# Minibinder substitutions against Symbiodinium glucosamine 6-phosphate N-acetyltransferase

Target sequence: MAAATTAEYTVRLASTAEEVAHCQSLRREVFVQEQKIPAEVEDDGQDPDALHIMYTEDSQLIATGRVLITRHESQSAARAVFSRVAVKADYRGKGLGSRIVQELETLAGSKGANHASLTPHHYLERFYSRMGYQRPSDDAIIHLTDECQLITMEKSLDVA

Starting binder sequence: QASGLSLEERYERARARARYLIRVLMRALEEDDESAEGREERLRYYIEIYFHYFIEYLQQQFNVSDPEQRELFLIAAREFRQRLRAARKEAQ

Predicted structure:
Amino acid sequence: MAAATTAEYTVRLASTAEEVAHCQSLRREVFVQEQKIPAEVEDDGQDPDALHIMYTEDSQLIATGRVLITRHESQSAARAVFSRVAVKADYRGKGLGSRIVQELETLAGSKGANHASLTPHHYLERFYSRMGYQRPSDDAIIHLTDECQLITMEKSLDVA
Amino acid sequence: QASGLSLEERYERARARARYLIRVLMRALEEDDESAEGREERLRYYIEIYFHYFIEYLQQQFNVSDPEQRELFLIAAREFRQRLRAARKEAQ
């Protein structure tokens, strides 16, 4: 993804190990330190194979998101899975979460992915529906408990 | 690299990840010395987190639009859910 300025922020693809480490550091701040997610759970070993976007303000990283683009079958177009969207606390409530997902969609399309997916908690279904995501089927709901339900949601992407 | 792995290899990696996460959870529960009431709430939170992150991991490994891959996805998710419930029961 080319570097772009949206409002007062710069958006670009992390291109060095140091920049990926910055993305990982922000994720640790948000997920591990703030949300108390165990580090062993947050680090799933996929970062080296993934693409990471950076939102910066005055050279400070304020938000990031991750996409894994895969071609598991030679006959299939590439598919994208979005995860690890993190926004610094002071920058929340400003629409950055949806903007990150939109930038991940653009990046994935530029890499040949014609399909994007994510698996939010069910209470976020309306949010992602407004962005054009849909349940692929009636059995998209994955139950752990009555209060913990995840929904697989998908969207077709324009391939660049 | 994940893009070069067979379906069987991806499934075995998912099972290994599940076993690893259960070991991490059980160790965290063994080291927990807070009150019984606070412990149950933390256990519920951890189980939800472990489940969510494992499902995201599976989504990266399997194309759920393909029937065979979708079946392996659901089997792995079901097995992990059962292991989480067993771990919760053992910790109570």

## The site

The 92-residue binder's second helix lay between target I37, V41 and R84 on one side and target T119, H121, I142 and L150 on the other. Its first helix met target E40 and V41, and its third reached target D139 and L144.

All structures and outcomes here were computed, and none was measured. Each design was built on and compared with the template, the best design up to that point. Substitutions always refer to the binder.

## E48N/H52P/Q60E

The predicted consequence of E48N/H52P/Q60E was much weaker binding. H52 had hydrogen-bonded to target H121 and the T119 backbone. Proline made neither bond and may have distorted helix 2, while N48 only grazed target C148. E60 gained a salt bridge to target R66 but sat near the like-charged target D44.

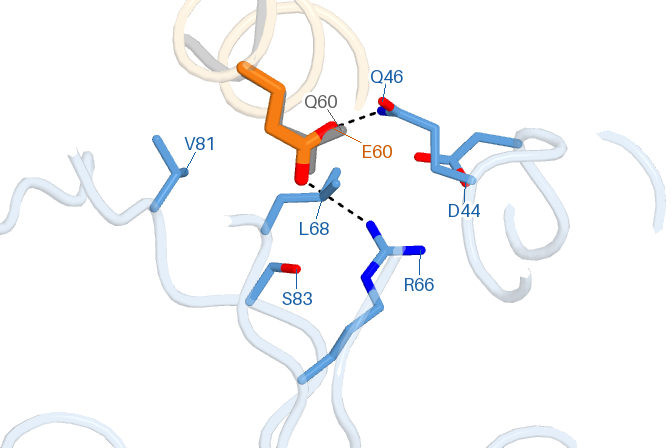
Q60E beside target D44, Q46 and R66, with the old side chain gray, the new one orange and target residues blue. These views use one predicted model apiece and draw its polar contacts as dashes; the description keeps to bonds found in a majority of the models.

## Y20R/Y53E/F73Y

What Y20R/Y53E/F73Y did to predicted binding was weaken it. R20 lost the tyrosine's packing against target E40. In helix 2, E53 formed a salt bridge with target R84 but gave up target I37 and E42 and placed its charge near target D44. These costs apparently outweighed a new hydrogen bond from Y73 to target T152.

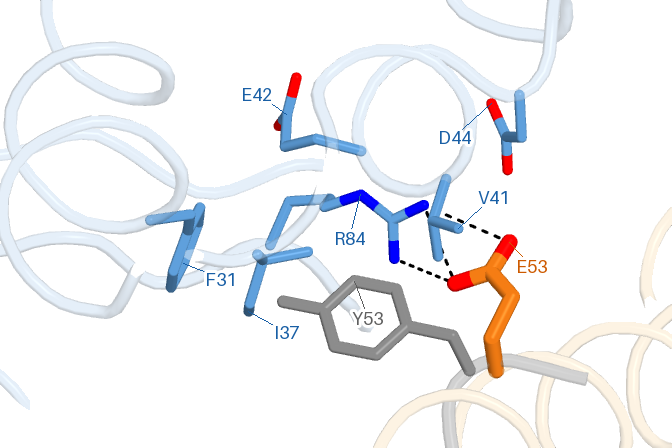
Y53E with target I37, V41, D44 and R84.

## V24A/Y45R/E56K/R81N

With V24A/Y45R/E56K/R81N, predicted binding went down. K56 bonded to the target T119 backbone but replaced a salt bridge to target R84 with a potentially repulsive charge. In helix 3, the shorter N81 stopped packing against target L144, and its backbone partner shifted there from target H143. A24 and R45 kept their predecessors' partners.

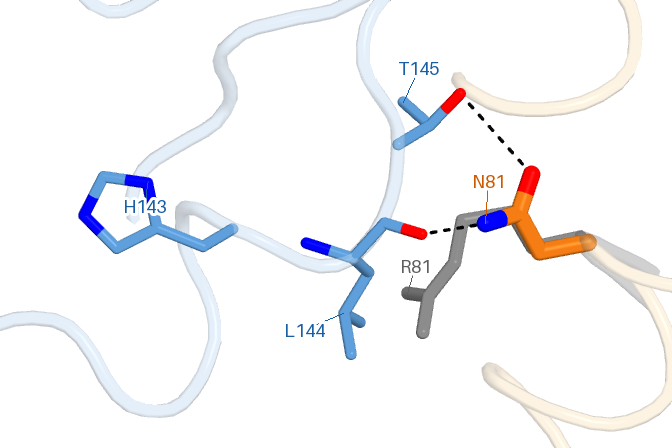
R81N with target H143, L144 and T145.

## E48A/V64A/R70K/F73I

Per the model, E48A/V64A/R70K/F73I probably impaired recognition of the target severely. Each new side chain was smaller, and none made a firm contact. Position 48 lost target C148, and in helix 3 both the salt bridge from R70 to target D139 and the packing of F73 against target I142 disappeared. Binder H52 also lost target H121.

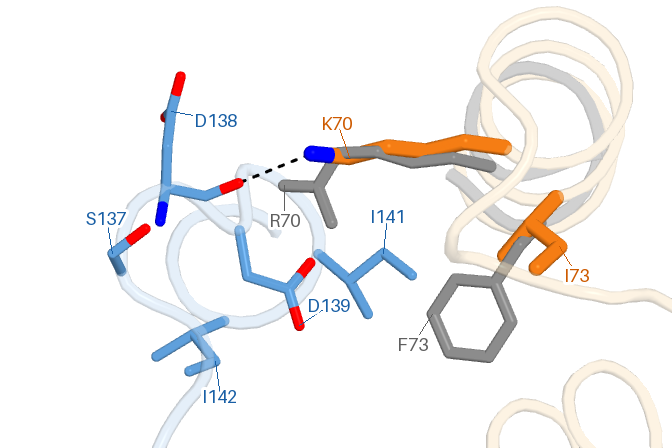
R70K/F73I with target D139 and I142.

## Q59N/V64E/S65R

In the modelled complex, Q59N/V64E/S65R bound more favorably than the template, and it became the new template. Near the end of helix 2, the shorter N59 hydrogen-bonded to target R79, S117 and T119, where glutamine had engaged target V81, L118 and T119. The following loop gained a foothold: E64 packed against target T152, and R65 reached target H115 and formed a salt bridge with target E154. Longer loop side chains plausibly helped, although no substitution was tested alone.

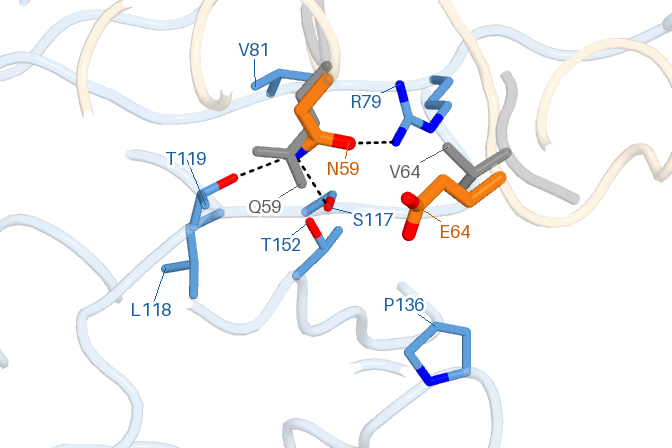
Q59N/V64E with target R79, S117, T119 and T152.

## R17M/Y53F/N63S

The predicted outcome of R17M/Y53F/N63S for target engagement was a loss. F53 and S63 kept the earlier contacts, making R17M the likeliest cause. From helix 1, arginine had hydrogen-bonded to the backbone of target E40 and V41 and rested against target D44. Methionine's side chain cannot donate such bonds, and it found no stable partner.

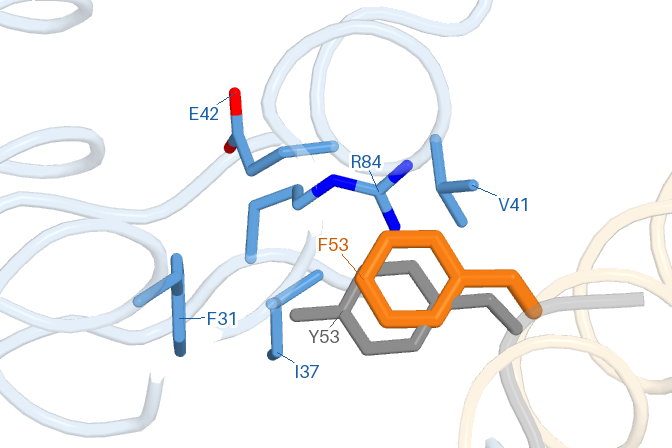
Y53F with target I37, V41, E42 and R84.

## Q60R/F62Y/R65K

The predicted consequence of Q60R/F62Y/R65K was far weaker binding, with no reliable placement on the target. In the template, Q60 packed against target L68 and V81, the backbone of loop residue F62 bonded to target R79, and R65 paired with target E154. Arginine at 60 might have been repelled by target R66, but the new contacts were unknown.

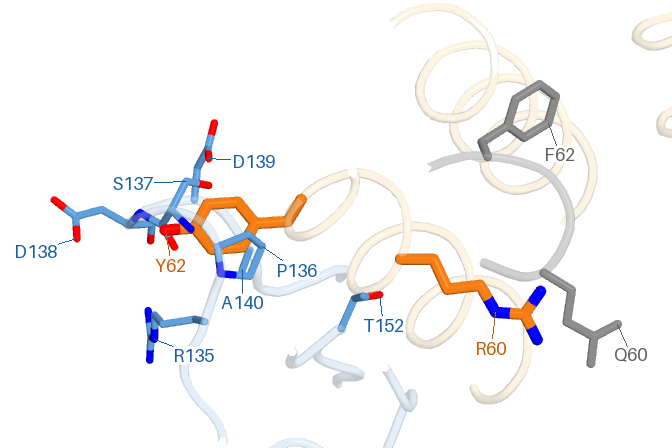
Q60R/F62Y laid onto the template's pose, with target P136, S137 and T152.

## Y20W/L21D/F62L

What Y20W/L21D/F62L did to predicted binding was weaken it sharply, leaving no trustworthy pose. Y20 and L21 had held helix 1 against target E40 and V41. Aspartate would be a poor partner for that valine and its acidic neighbors, though the bulkier W20 or the loss of the ring at 62 could also have contributed.

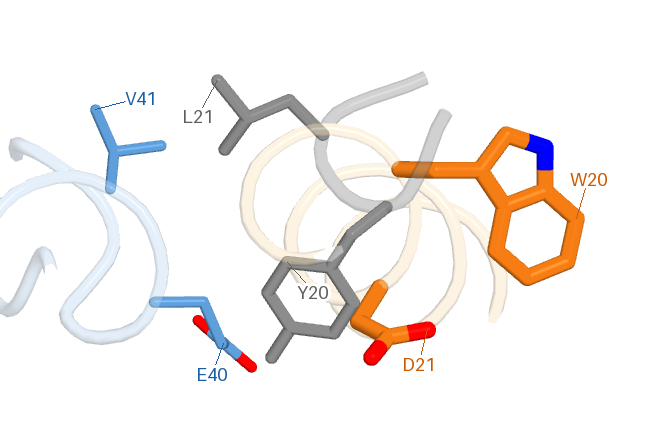
Y20W/L21D overlaid on the template's pose, with target E40 and V41.

## R17E/Q61L/F62M

With R17E/Q61L/F62M, predicted binding fell steeply, and the binder's position was uncertain. R17E removed the donor for the target E40 and V41 backbone bonds and presumably brought negative charge to an acidic patch. Q61 had only brushed the target, while F62 was again replaced.

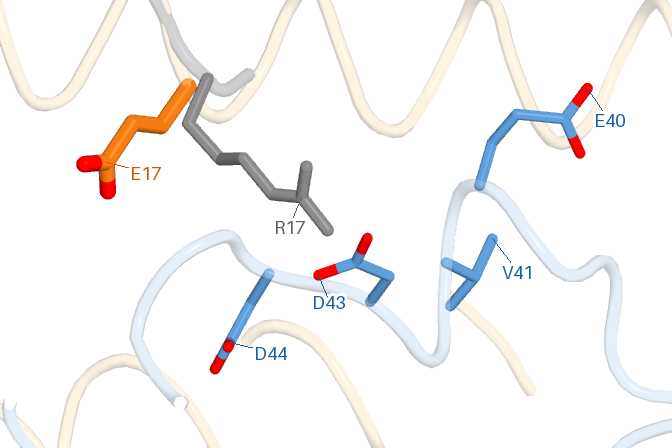
R17E superposed on the template's pose, with target E40, V41, D43 and D44.

## Y45Q/N59E/Q61S/F62T

Per the model, Y45Q/N59E/Q61S/F62T probably impaired recognition greatly, and no dependable pose emerged. Y45 had bonded to the target Q35 backbone, and glutamate at 59 lacked the amide donor available to N59 near target S117 and T119. Every design without a reliable pose had replaced F62. Since its contact with target R79 used the backbone, the ring may have supported the binder's own loop.

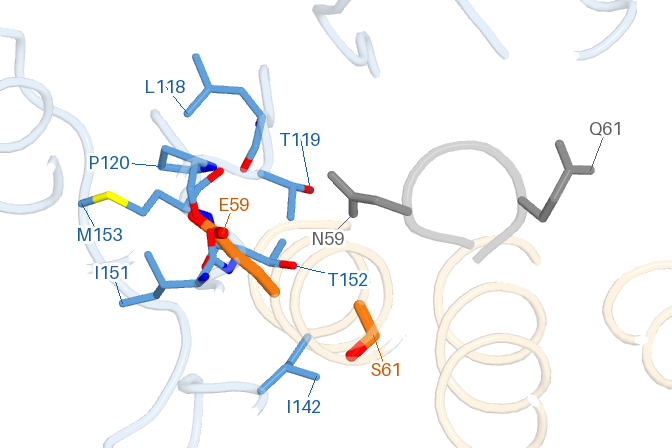
N59E/Q61S laid onto the template's pose, with target L118, T119 and T152.

## I47T/F51W/Q61L

In the modelled complex, I47T/F51W/Q61L bound about as favorably as the template, which was retained. In helix 2, W51 kept target I142 and L144 but lost target H143 and L150, and T47 loosened against target L144. L61 had no steady partner. New contacts from binder Y57 to target D44 and binder R65 to target H115 may have compensated.

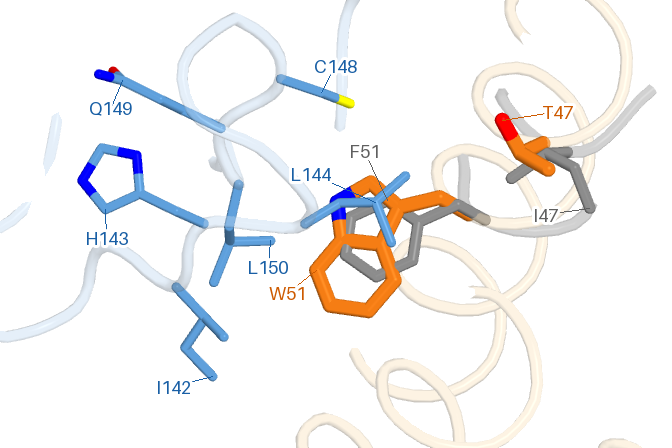
F51W/I47T with target I142, L144 and L150.

## A2V/Y50T/Y57F/Q60E

The predicted outcome of A2V/Y50T/Y57F/Q60E for engagement was an improvement, and this design became the template. E60 kept its packing against target L68 and V81 and added a salt bridge to target R66 and a hydrogen bond to target Q46, despite nearby target D44. V2 packed against target T70, and F57 against target Q46. T50 lost target P38, which binder Y46 picked up.

Q60E had made the same contacts in E48N/H52P/Q60E, suggesting that the earlier loss came from the other substitutions.

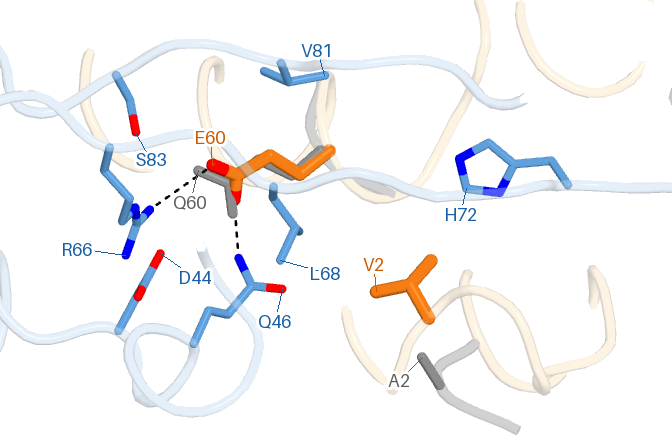
Q60E/A2V with target Q46, R66, L68 and V81.

## S3N/N63D/D66H

The predicted consequence of S3N/N63D/D66H was roughly preserved binding, and the template stood. All three loop positions gained polar contacts: N3 with the target I69 backbone, D63 with target R79 through a salt bridge, and H66 with target Q75. Such bonds may earn little in exchange for lost water, and binder E48 also lost its bond to target T145.

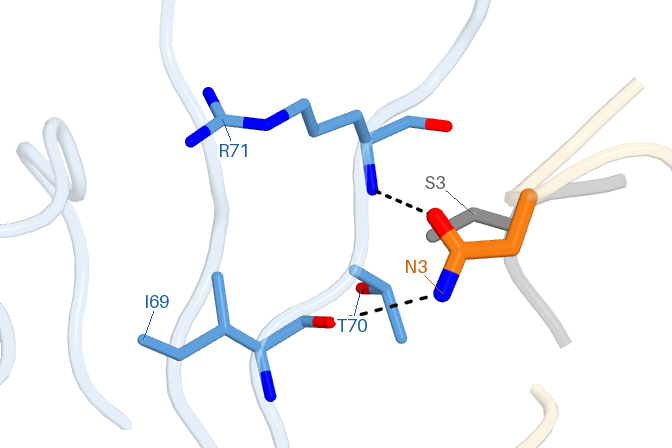
S3N with target I69, T70 and R71.

## E60L/N63D/R65Y

What E60L/N63D/R65Y did to predicted binding was weaken it greatly. L60 still packed against target L68 and V81 but could not pair with target R66. Y65 reduced the salt bridge with target E154 to a hydrogen bond and lost target H115. N63D had been tolerated in the preceding design, so the lost charge pairs were the likelier cause.

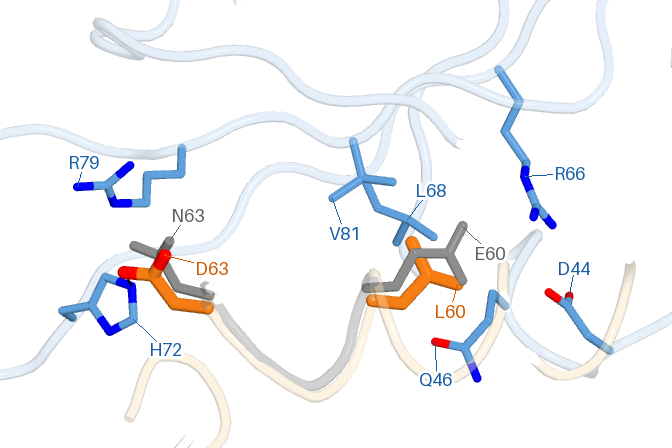
E60L/N63D with target R66, L68, H72 and R79.

## Y53S/E56G/F80A

With Y53S/E56G/F80A, predicted binding stayed about level, and the template was kept. S53 traded broad packing against target I37, V41, E42 and R84 for a bond to the target V41 backbone. G56 lost the salt bridge to target R84, and position 80 had no stable contact either way. The contacts did not explain this tolerance, but it suggested that earlier losses involving 53 and 56 arose from unsuitable charges or accompanying substitutions.

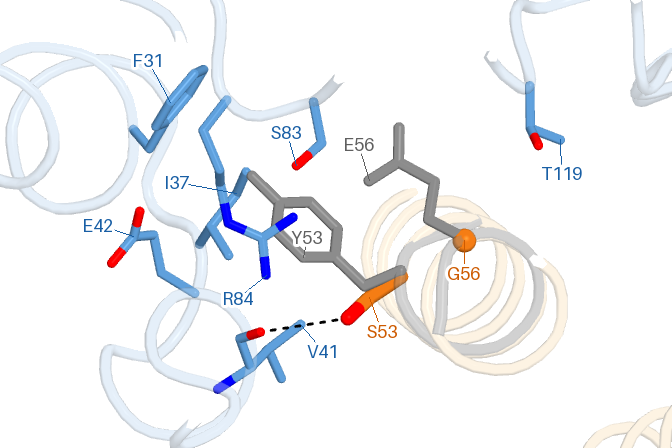
Y53S/E56G with target I37, V41 and R84.

## I47Q/E48S/I55K

Per the model, I47Q/E48S/I55K probably impaired recognition. I55 had packed against the hydrophobic target residues I142 and L150, whereas lysine brought a charge there and only bonded to the target L150 backbone. S48 lost target T145 and most of its contact with target C148, and Q47 lost a marginal contact with target L144.

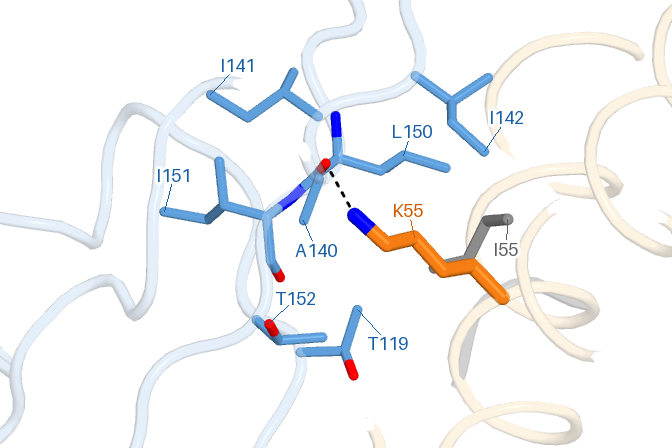
I55K with target T119, I142 and L150.

## The best design

The best design carried Q59N/V64E/S65R and A2V/Y50T/Y57F/Q60E. It had a confidently modelled interface and was predicted to bind better than the starting binder.

Final binder sequence: QVSGLSLEERYERARARARYLIRVLMRALEEDDESAEGREERLRYYIEITFHYFIEFLNEQFNERDPEQRELFLIAAREFRQRLRAARKEAQ

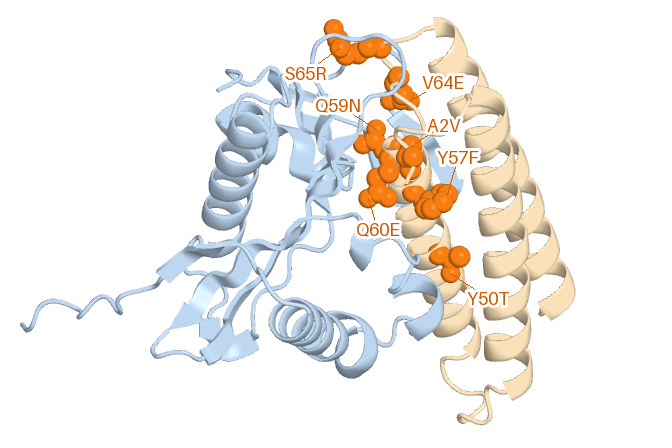
The final complex, with the target pale blue, the binder pale orange and side chains that differ from the start as orange spheres.

## What the target wants

Substitutions always came in groups, so preferences at single positions are inferences. The predictions favored a hydrophobic center, with binder F51, I55 and F73 against target I142, and binder H52 bonding to target T119 and H121. Tryptophan was tolerated at 51.

Around that center, they favored matched polar partners: binder R17 for the target E40 and V41 backbone, E48 for target T145 and C148, N59 for target R79, S117 and T119, E60 for target R66, R65 for target E154, and R70 for target D139.

They argued against proline at 52, acids at 17, 21 or 53, lysine at 55 or 56, shorter side chains at 48, and replacing F62. Small residues were tolerated at 53 and 56, and extra polar contacts at 3, 63 and 66 brought no clear predicted gain.